Mutations in a nanobody designed against a Nocardia MoaD/ThiS family protein

The target is a MoaD/ThiS family protein from Nocardia: MTTVTFTVPPSWNTETPMTELSCEATTVGEALTWFCDRYPVLQKRFMTDDRRIAAWALVCLNHIDVRTLHGLDTPITHPGSEIQLLAALMGG

The starting nanobody, numbered sequentially rather than by an antibody scheme, is: QLQLVESGGGLVQAGGSLRLSCTASGSGYIMGWFRQGPGKEREFVAYIYVDSGSTYYADSVKGRFTISRDNAKNTLYLQMNSLKSEDTAVYYCAAIVLGRIPTAVWGKGTRVTVSS

All structures and binding changes described here are computed predictions, not experimental observations.

Binder Ile101 grazes target Gln84, and binder Pro102 rests against target Leu58, Gln84 and Leu86. Do Ile101 to His and Pro102 to Tyr together reduce predicted binding? Yes, they reduce it, so the starting design remains the parent, the best so far and the base for the next candidate. No reliable binding pose emerges. Tyrosine may be too bulky here, but the two effects cannot be separated.

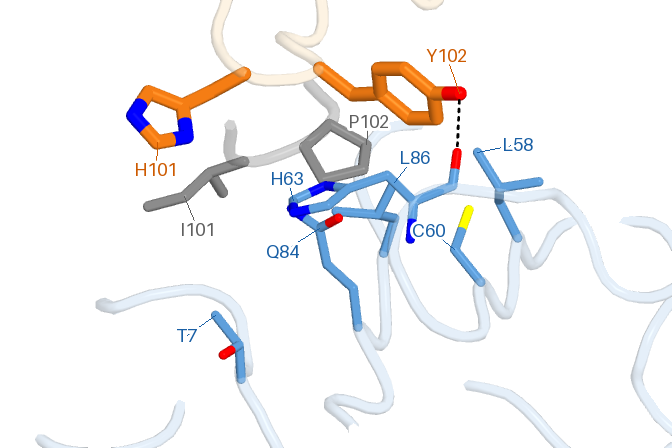
Pro102 to Tyr and Ile101 to His near target Leu58, Gln84 and Leu86, with old side chains gray, new ones orange and target residues blue. Here and below, any dashes link polar atoms that lie close in one sampled model; the discussion ignores those that don't recur across predictions.

Binder Gly99 lies just within reach of target His63 and Gln84. Is the binder improved by Gly99 to Thr? It appears not; predicted binding hardly changes, and the parent stays. Threonine finds no lasting contact, so its side chain probably contributes little.

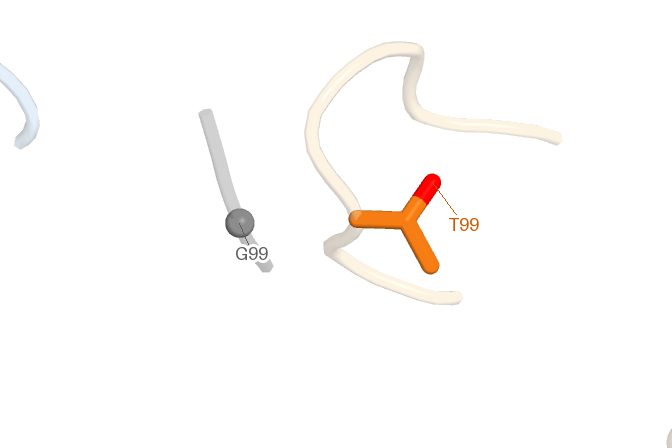
Gly99 to Thr, with no target residue near enough to draw.

Binder Tyr47 sits against target Ala55, and binder Ile96 against target Leu58 and Leu86. Do Tyr47 to Asp and Ile96 to Trp give better predicted affinity than the parent has? No, poorer affinity, and both are dropped. The candidate cannot be placed with confidence. A charge beside the alanine or a large ring crowding the leucines could be responsible.

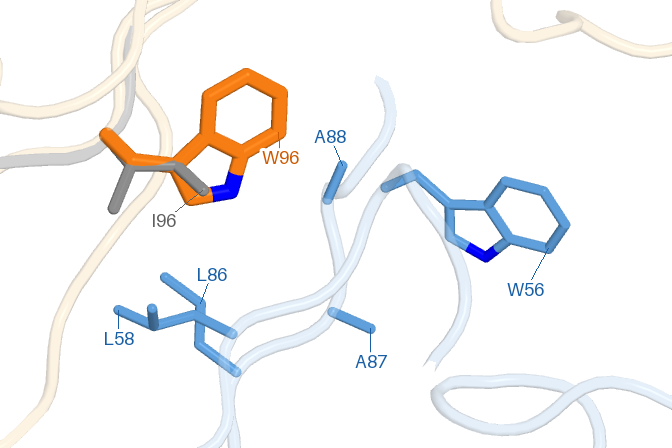
Ile96 to Trp, overlaid on the parent's pose, near target Trp56, Leu58 and Leu86.

Binder Tyr29 lies against target Asp65 and hydrogen-bonds to it, while binder Thr103 skims target Leu86. Do Tyr29 to Gln and Thr103 to Leu reduce predicted binding? Yes, they reduce it, and neither is kept. The pose becomes uncertain, perhaps because glutamine cannot replace the tyrosine's ring and hydroxyl, though the leucine may also matter.

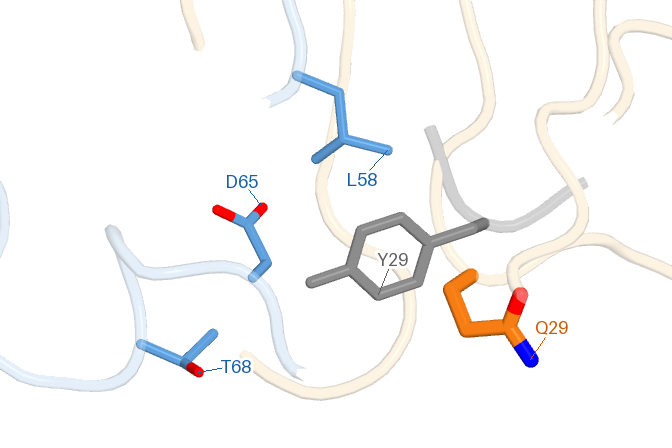
Tyr29 to Gln near target Leu58, Asp65 and Thr68.

Binder Pro102 meets target Leu58, Gln84 and Leu86, all in strands. Is the binder improved by Pro102 to Gly? It appears not; predicted binding worsens, and proline stays. No dependable complex is modelled. Glycine removes the nonpolar ring and frees the backbone, either of which could loosen the fit.

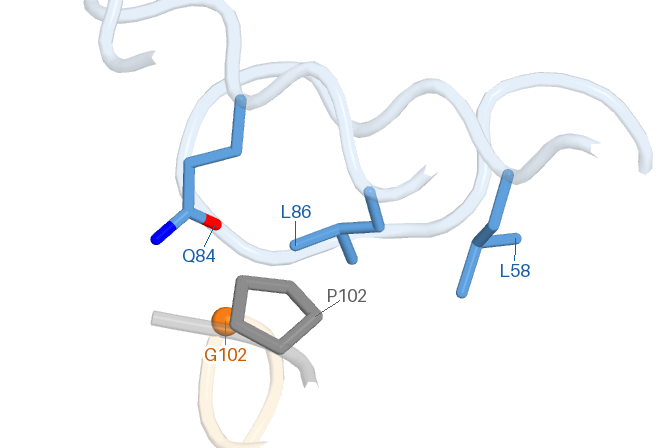
Pro102 to Gly near target Leu58, Gln84 and Leu86.

Binder Ile96 spans target Leu58 and Leu86. Does Ile96 to Val give better predicted affinity than the parent has? No, about equal affinity, so isoleucine stays. Valine reaches only Leu86, and binder Trp106 loses contact with target Ala88. A slightly smaller branched side chain seems to suffice.

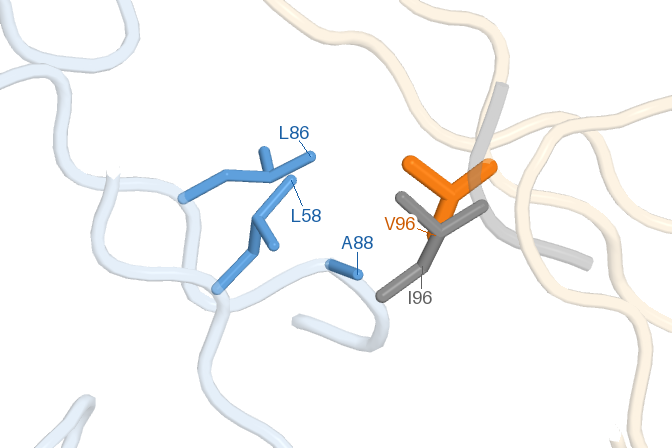
Ile96 to Val near target Leu58, Leu86 and Ala88.

Binder Ile30 brushes target Leu58 and Asp65, and binder Tyr49 hydrogen-bonds to that aspartate. Do Ile30 to Arg and Tyr49 to Leu reduce predicted binding? Yes, they reduce it, and the parent stands. The candidate has no convincing pose. Leucine cannot supply the hydrogen bond, a plausible cause that this pair does not isolate.

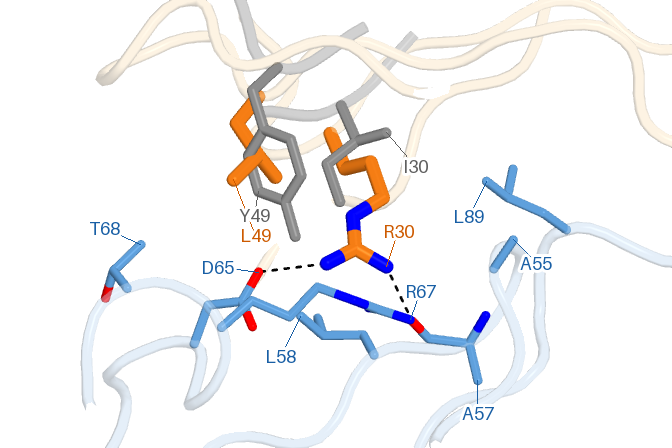
Ile30 to Arg and Tyr49 to Leu near target Leu58, Asp65 and Arg67.

Binder Pro102 still covers target Leu58, Gln84 and Leu86. Is the binder improved by Pro102 to Thr? It appears not; predicted binding worsens, and the mutation is discarded. Again the pose is unreliable. Threonine is close to proline in size, which suggests that the ring's shape or rigidity matters.

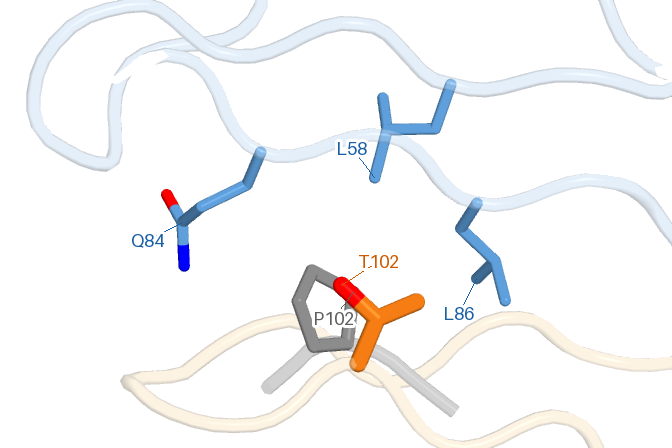
Pro102 to Thr, overlaid on the parent's pose, near target Leu58, Gln84 and Leu86.

Binder Ile30 only grazes target Leu58 and Asp65, while binder Tyr47 leans on target Ala55. Do Ile30 to Arg and Tyr47 to Met give better predicted affinity than the parent has? Yes, better affinity, and this candidate becomes the parent. Arg30 hydrogen-bonds to the backbone of target Trp56 and Ala57, despite the nearby positive charge of target Arg67. Met47 keeps the Ala55 contact, and both new residues, along with binder Ala94 and Ile96, now touch Trp56. Closer engagement of this loop may explain the gain, though neither mutation can claim it alone.

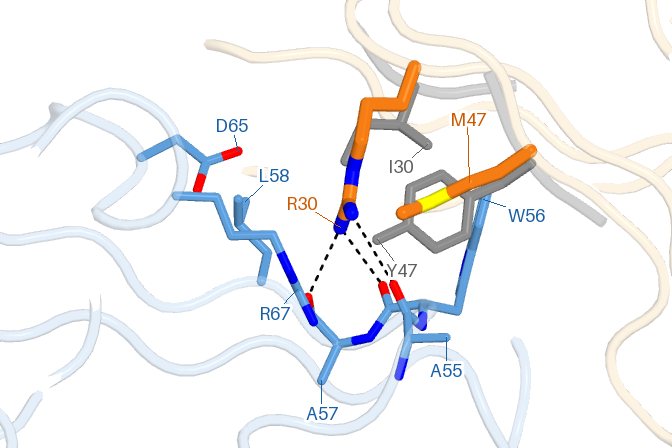
Ile30 to Arg and Tyr47 to Met near target Ala55, Trp56, Ala57 and Arg67.

In this parent, binder Tyr49 hydrogen-bonds to target Asp65, and binder Pro102 rests on target Leu58 and Leu86. Do Tyr49 to His and Pro102 to Asn reduce predicted binding? Yes, they reduce it, and both are dropped. His49 scarcely reaches target Asp65 and Arg67, and Asn102 keeps only Leu58. Either loss could outweigh a new contact between binder Tyr56 and target Ala55.

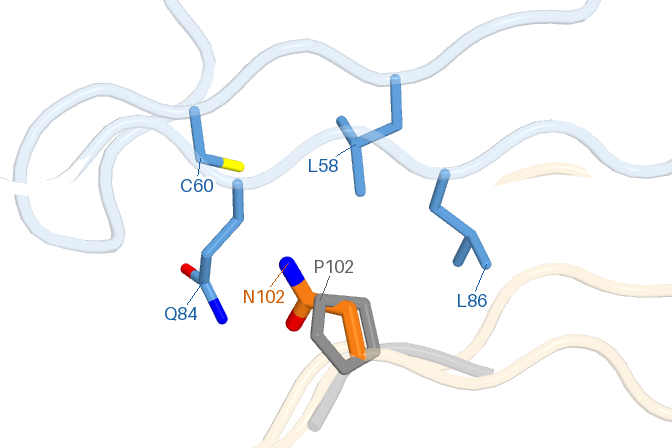
Pro102 to Asn near target Leu58, Gln84 and Leu86.

Binder Arg30 lies against target Trp56 and hydrogen-bonds to the backbone there and at Ala57. Is the binder improved by Arg30 to Met? It appears not; predicted binding is about the same, and arginine stays. Met30 and binder Tyr29 settle against target Leu58, binder Phe34 meets target Ala88, and binder Tyr49 hydrogen-bonds to target Arg67. These gains, with relief from charge repulsion, may offset contacts lost along target Ala55, Trp56 and Ala57.

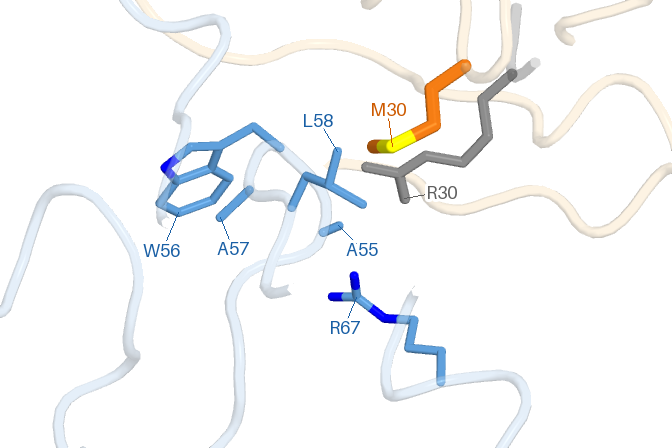
Arg30 to Met near target Trp56, Ala57, Leu58 and Arg67.

Binder Ala104 makes only glancing contact with target Leu86. Does Ala104 to Tyr give better predicted affinity than the parent has? Yes, far better affinity, making this the new parent. Tyrosine lies across target Leu86, Ala87 and Ala88 and hydrogen-bonds to the backbone of target Trp56. Binder Phe34 gains target Ala88 and Met90, and binder Glu41 gains target Gly91, while binder Arg30 and Met47 lose packing around Trp56. The ring probably fills unused space while carrying its hydroxyl to a backbone partner.

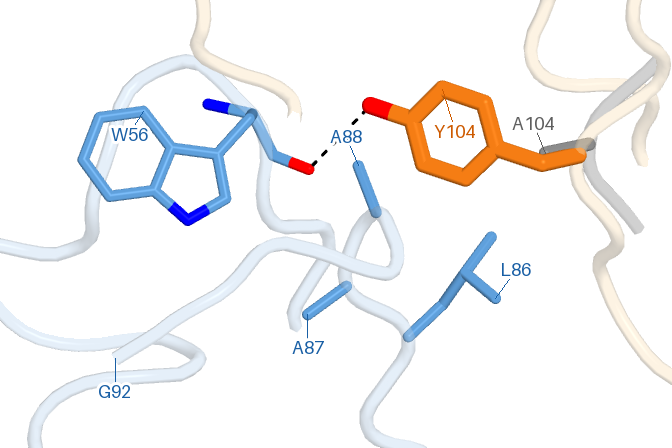
Ala104 to Tyr near target Trp56, Leu86, Ala87 and Ala88.

Binder Tyr104 now links the target's Trp56 backbone with its Leu86, Ala87 and Ala88. Does Tyr104 to Leu reduce predicted binding? Yes, it reduces it greatly, and tyrosine stays. Leucine keeps Leu86 and Ala88 but loses Ala87 and the hydrogen bond, and binder Phe34 and Glu41 release target Met90 and Gly91. Hydrophobic contact alone seems insufficient.

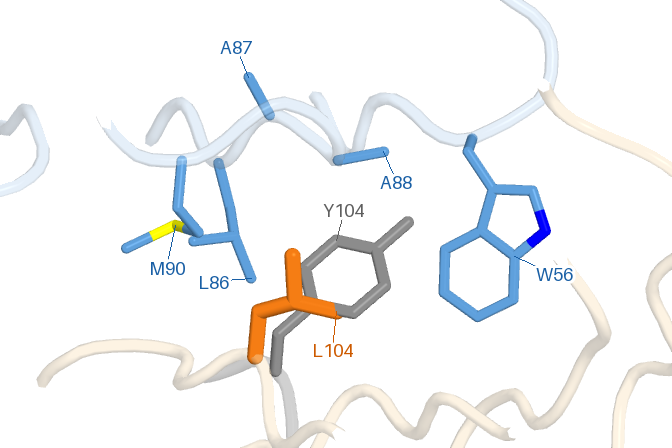
Tyr104 to Leu near target Trp56, Leu86, Ala88 and Met90.

With binder Tyr104 making those same contacts, is the binder improved by Tyr104 to Glu? It appears not; predicted binding worsens sharply, and the parent stands. Glutamate touches target Leu86 and Ala88 and hydrogen-bonds to the backbone of target Ala87 and Ala88 instead of Trp56. Contacts elsewhere with target Ala55, Met90 and Gly91 are lost. The new bonds apparently cannot replace the ring and its link to Trp56.

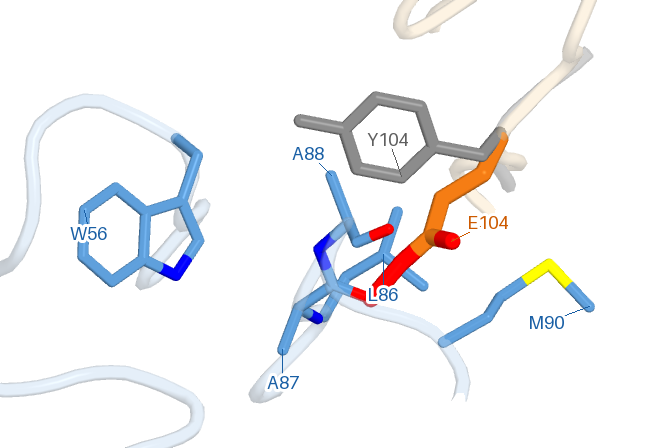
Tyr104 to Glu near target Trp56, Leu86, Ala87 and Ala88.

Binder Met47 now only skims target Ala55 and Trp56. Does Met47 to Tyr, which restores the starting residue, give better predicted affinity than the parent has? Yes, better affinity, and the candidate becomes the parent. Tyr47 rests on Ala55 and binder Pro102 regains target Leu86, although binder Arg30 loses its backbone bond to target Ala57 and a salt bridge with target Asp65. The broad ring probably covers alanine better, which hints that Arg30 drove the earlier paired gain.

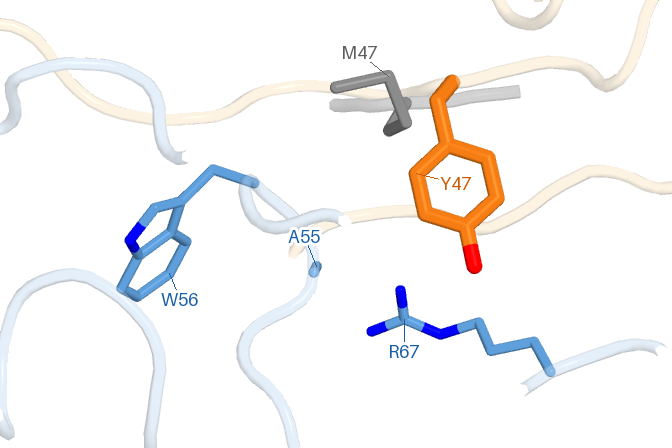
Met47 to Tyr near target Ala55, Trp56 and Arg67.

In the new parent, binder Tyr104 still bonds to target Trp56 and covers target Leu86, Ala87 and Ala88. Does Tyr104 to Glu reduce predicted binding here? Yes, it reduces it greatly, and tyrosine is retained. Glutamate holds only Leu86 and Ala88. Binder Arg30 shifts its bonding from the backbone of target Ala55 to that of Trp56 and Ala57, while binder Phe34 and Tyr56 lose target Met90 and Ala55, respectively. A charge against this nonpolar patch likely adds to the cost of losing the ring.

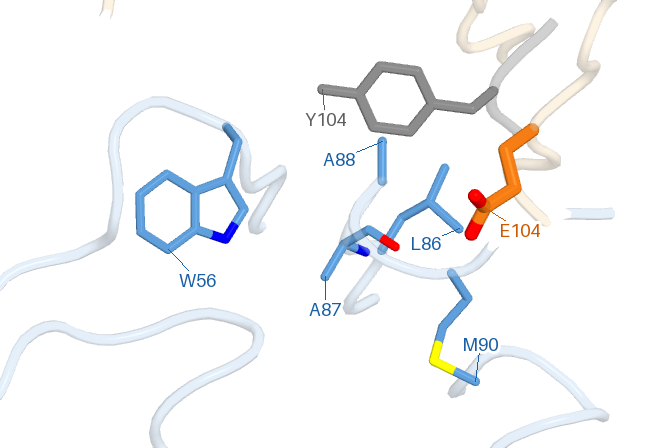
Tyr104 to Glu near target Trp56, Leu86, Ala88 and Met90.

Starting from the same contacts of binder Tyr104, is this parent improved by Tyr104 to Leu? It appears not; predicted binding is far worse, and the mutation is dropped. Leucine touches target Trp56, Leu86 and Ala88 but offers no hydroxyl. Binder Arg30 and Tyr47 gain contacts with Trp56, and Arg30 forms a salt bridge with target Asp65, yet other binder residues lose contacts with target Ala88, Met90 and Gly91. Tyrosine may therefore also help hold the target's tail against the binder.

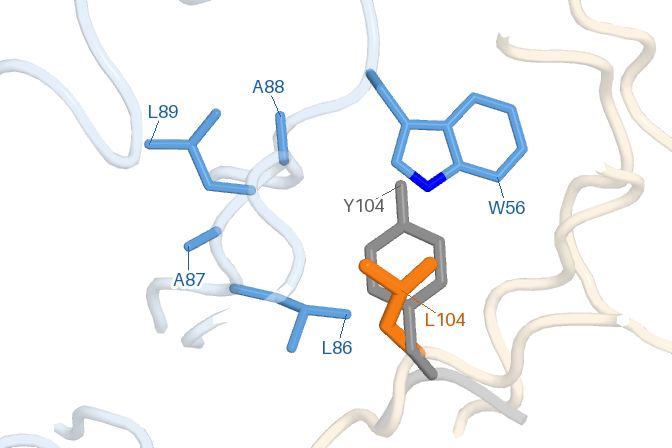
Tyr104 to Leu near target Trp56, Leu86, Ala87 and Ala88.

Binder Arg100 hydrogen-bonds through its backbone to target Gln84. Does Arg100 to Lys give better predicted affinity than the parent has? No, about equal affinity, so arginine stays. Lysine keeps both the bond and the positive charge, which probably explains the tolerance.

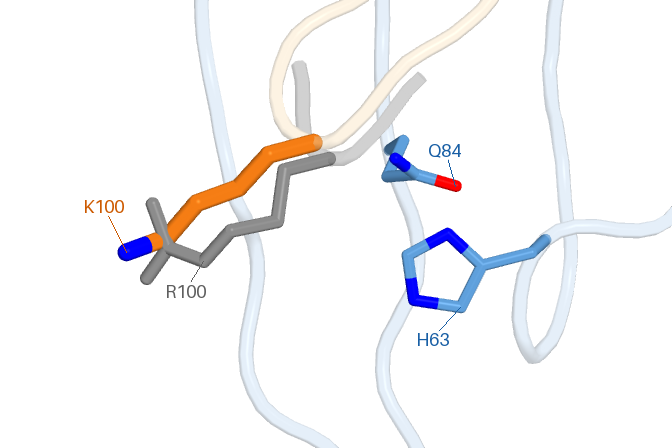
Arg100 to Lys near target His63 and Gln84.

The best design overall carries Ile30 to Arg and Ala104 to Tyr, has a confidently modelled interface, and is predicted to bind far better than the starting nanobody: QLQLVESGGGLVQAGGSLRLSCTASGSGYRMGWFRQGPGKEREFVAYIYVDSGSTYYADSVKGRFTISRDNAKNTLYLQMNSLKSEDTAVYYCAAIVLGRIPTYVWGKGTRVTVSS

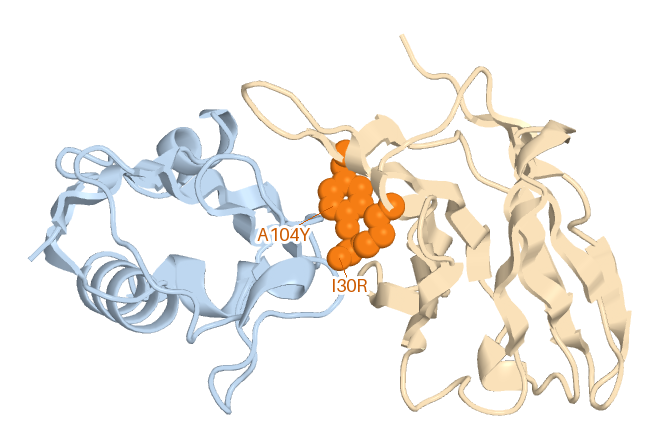
The final complex, with the target pale blue, the binder pale orange, and the changed side chains, binder Arg30 and Tyr104, as orange spheres.

Above all, the predictions favor tyrosine at binder position 104, with its ring over target Leu86, Ala87 and Ala88 and a hydrogen bond to the target's Trp56 backbone. Against target Leu58 and Leu86, they favor proline at binder position 102 and isoleucine or valine at 96. Tyrosine at binder position 47 suits target Ala55, and arginine or methionine serves about equally at binder position 30. Binder Tyr29 and Tyr49 seem worth keeping for their hydrogen bonds to target Asp65, though each is changed only alongside another mutation. Binder positions 99 and 100 tolerate the changes tried without benefit.

The predictions disfavor leucine or glutamate at binder position 104 and glycine or threonine at 102. With less certainty, because the evidence comes from pairs, they also disfavor tyrosine or asparagine at 102, aspartate at 47 and tryptophan at 96.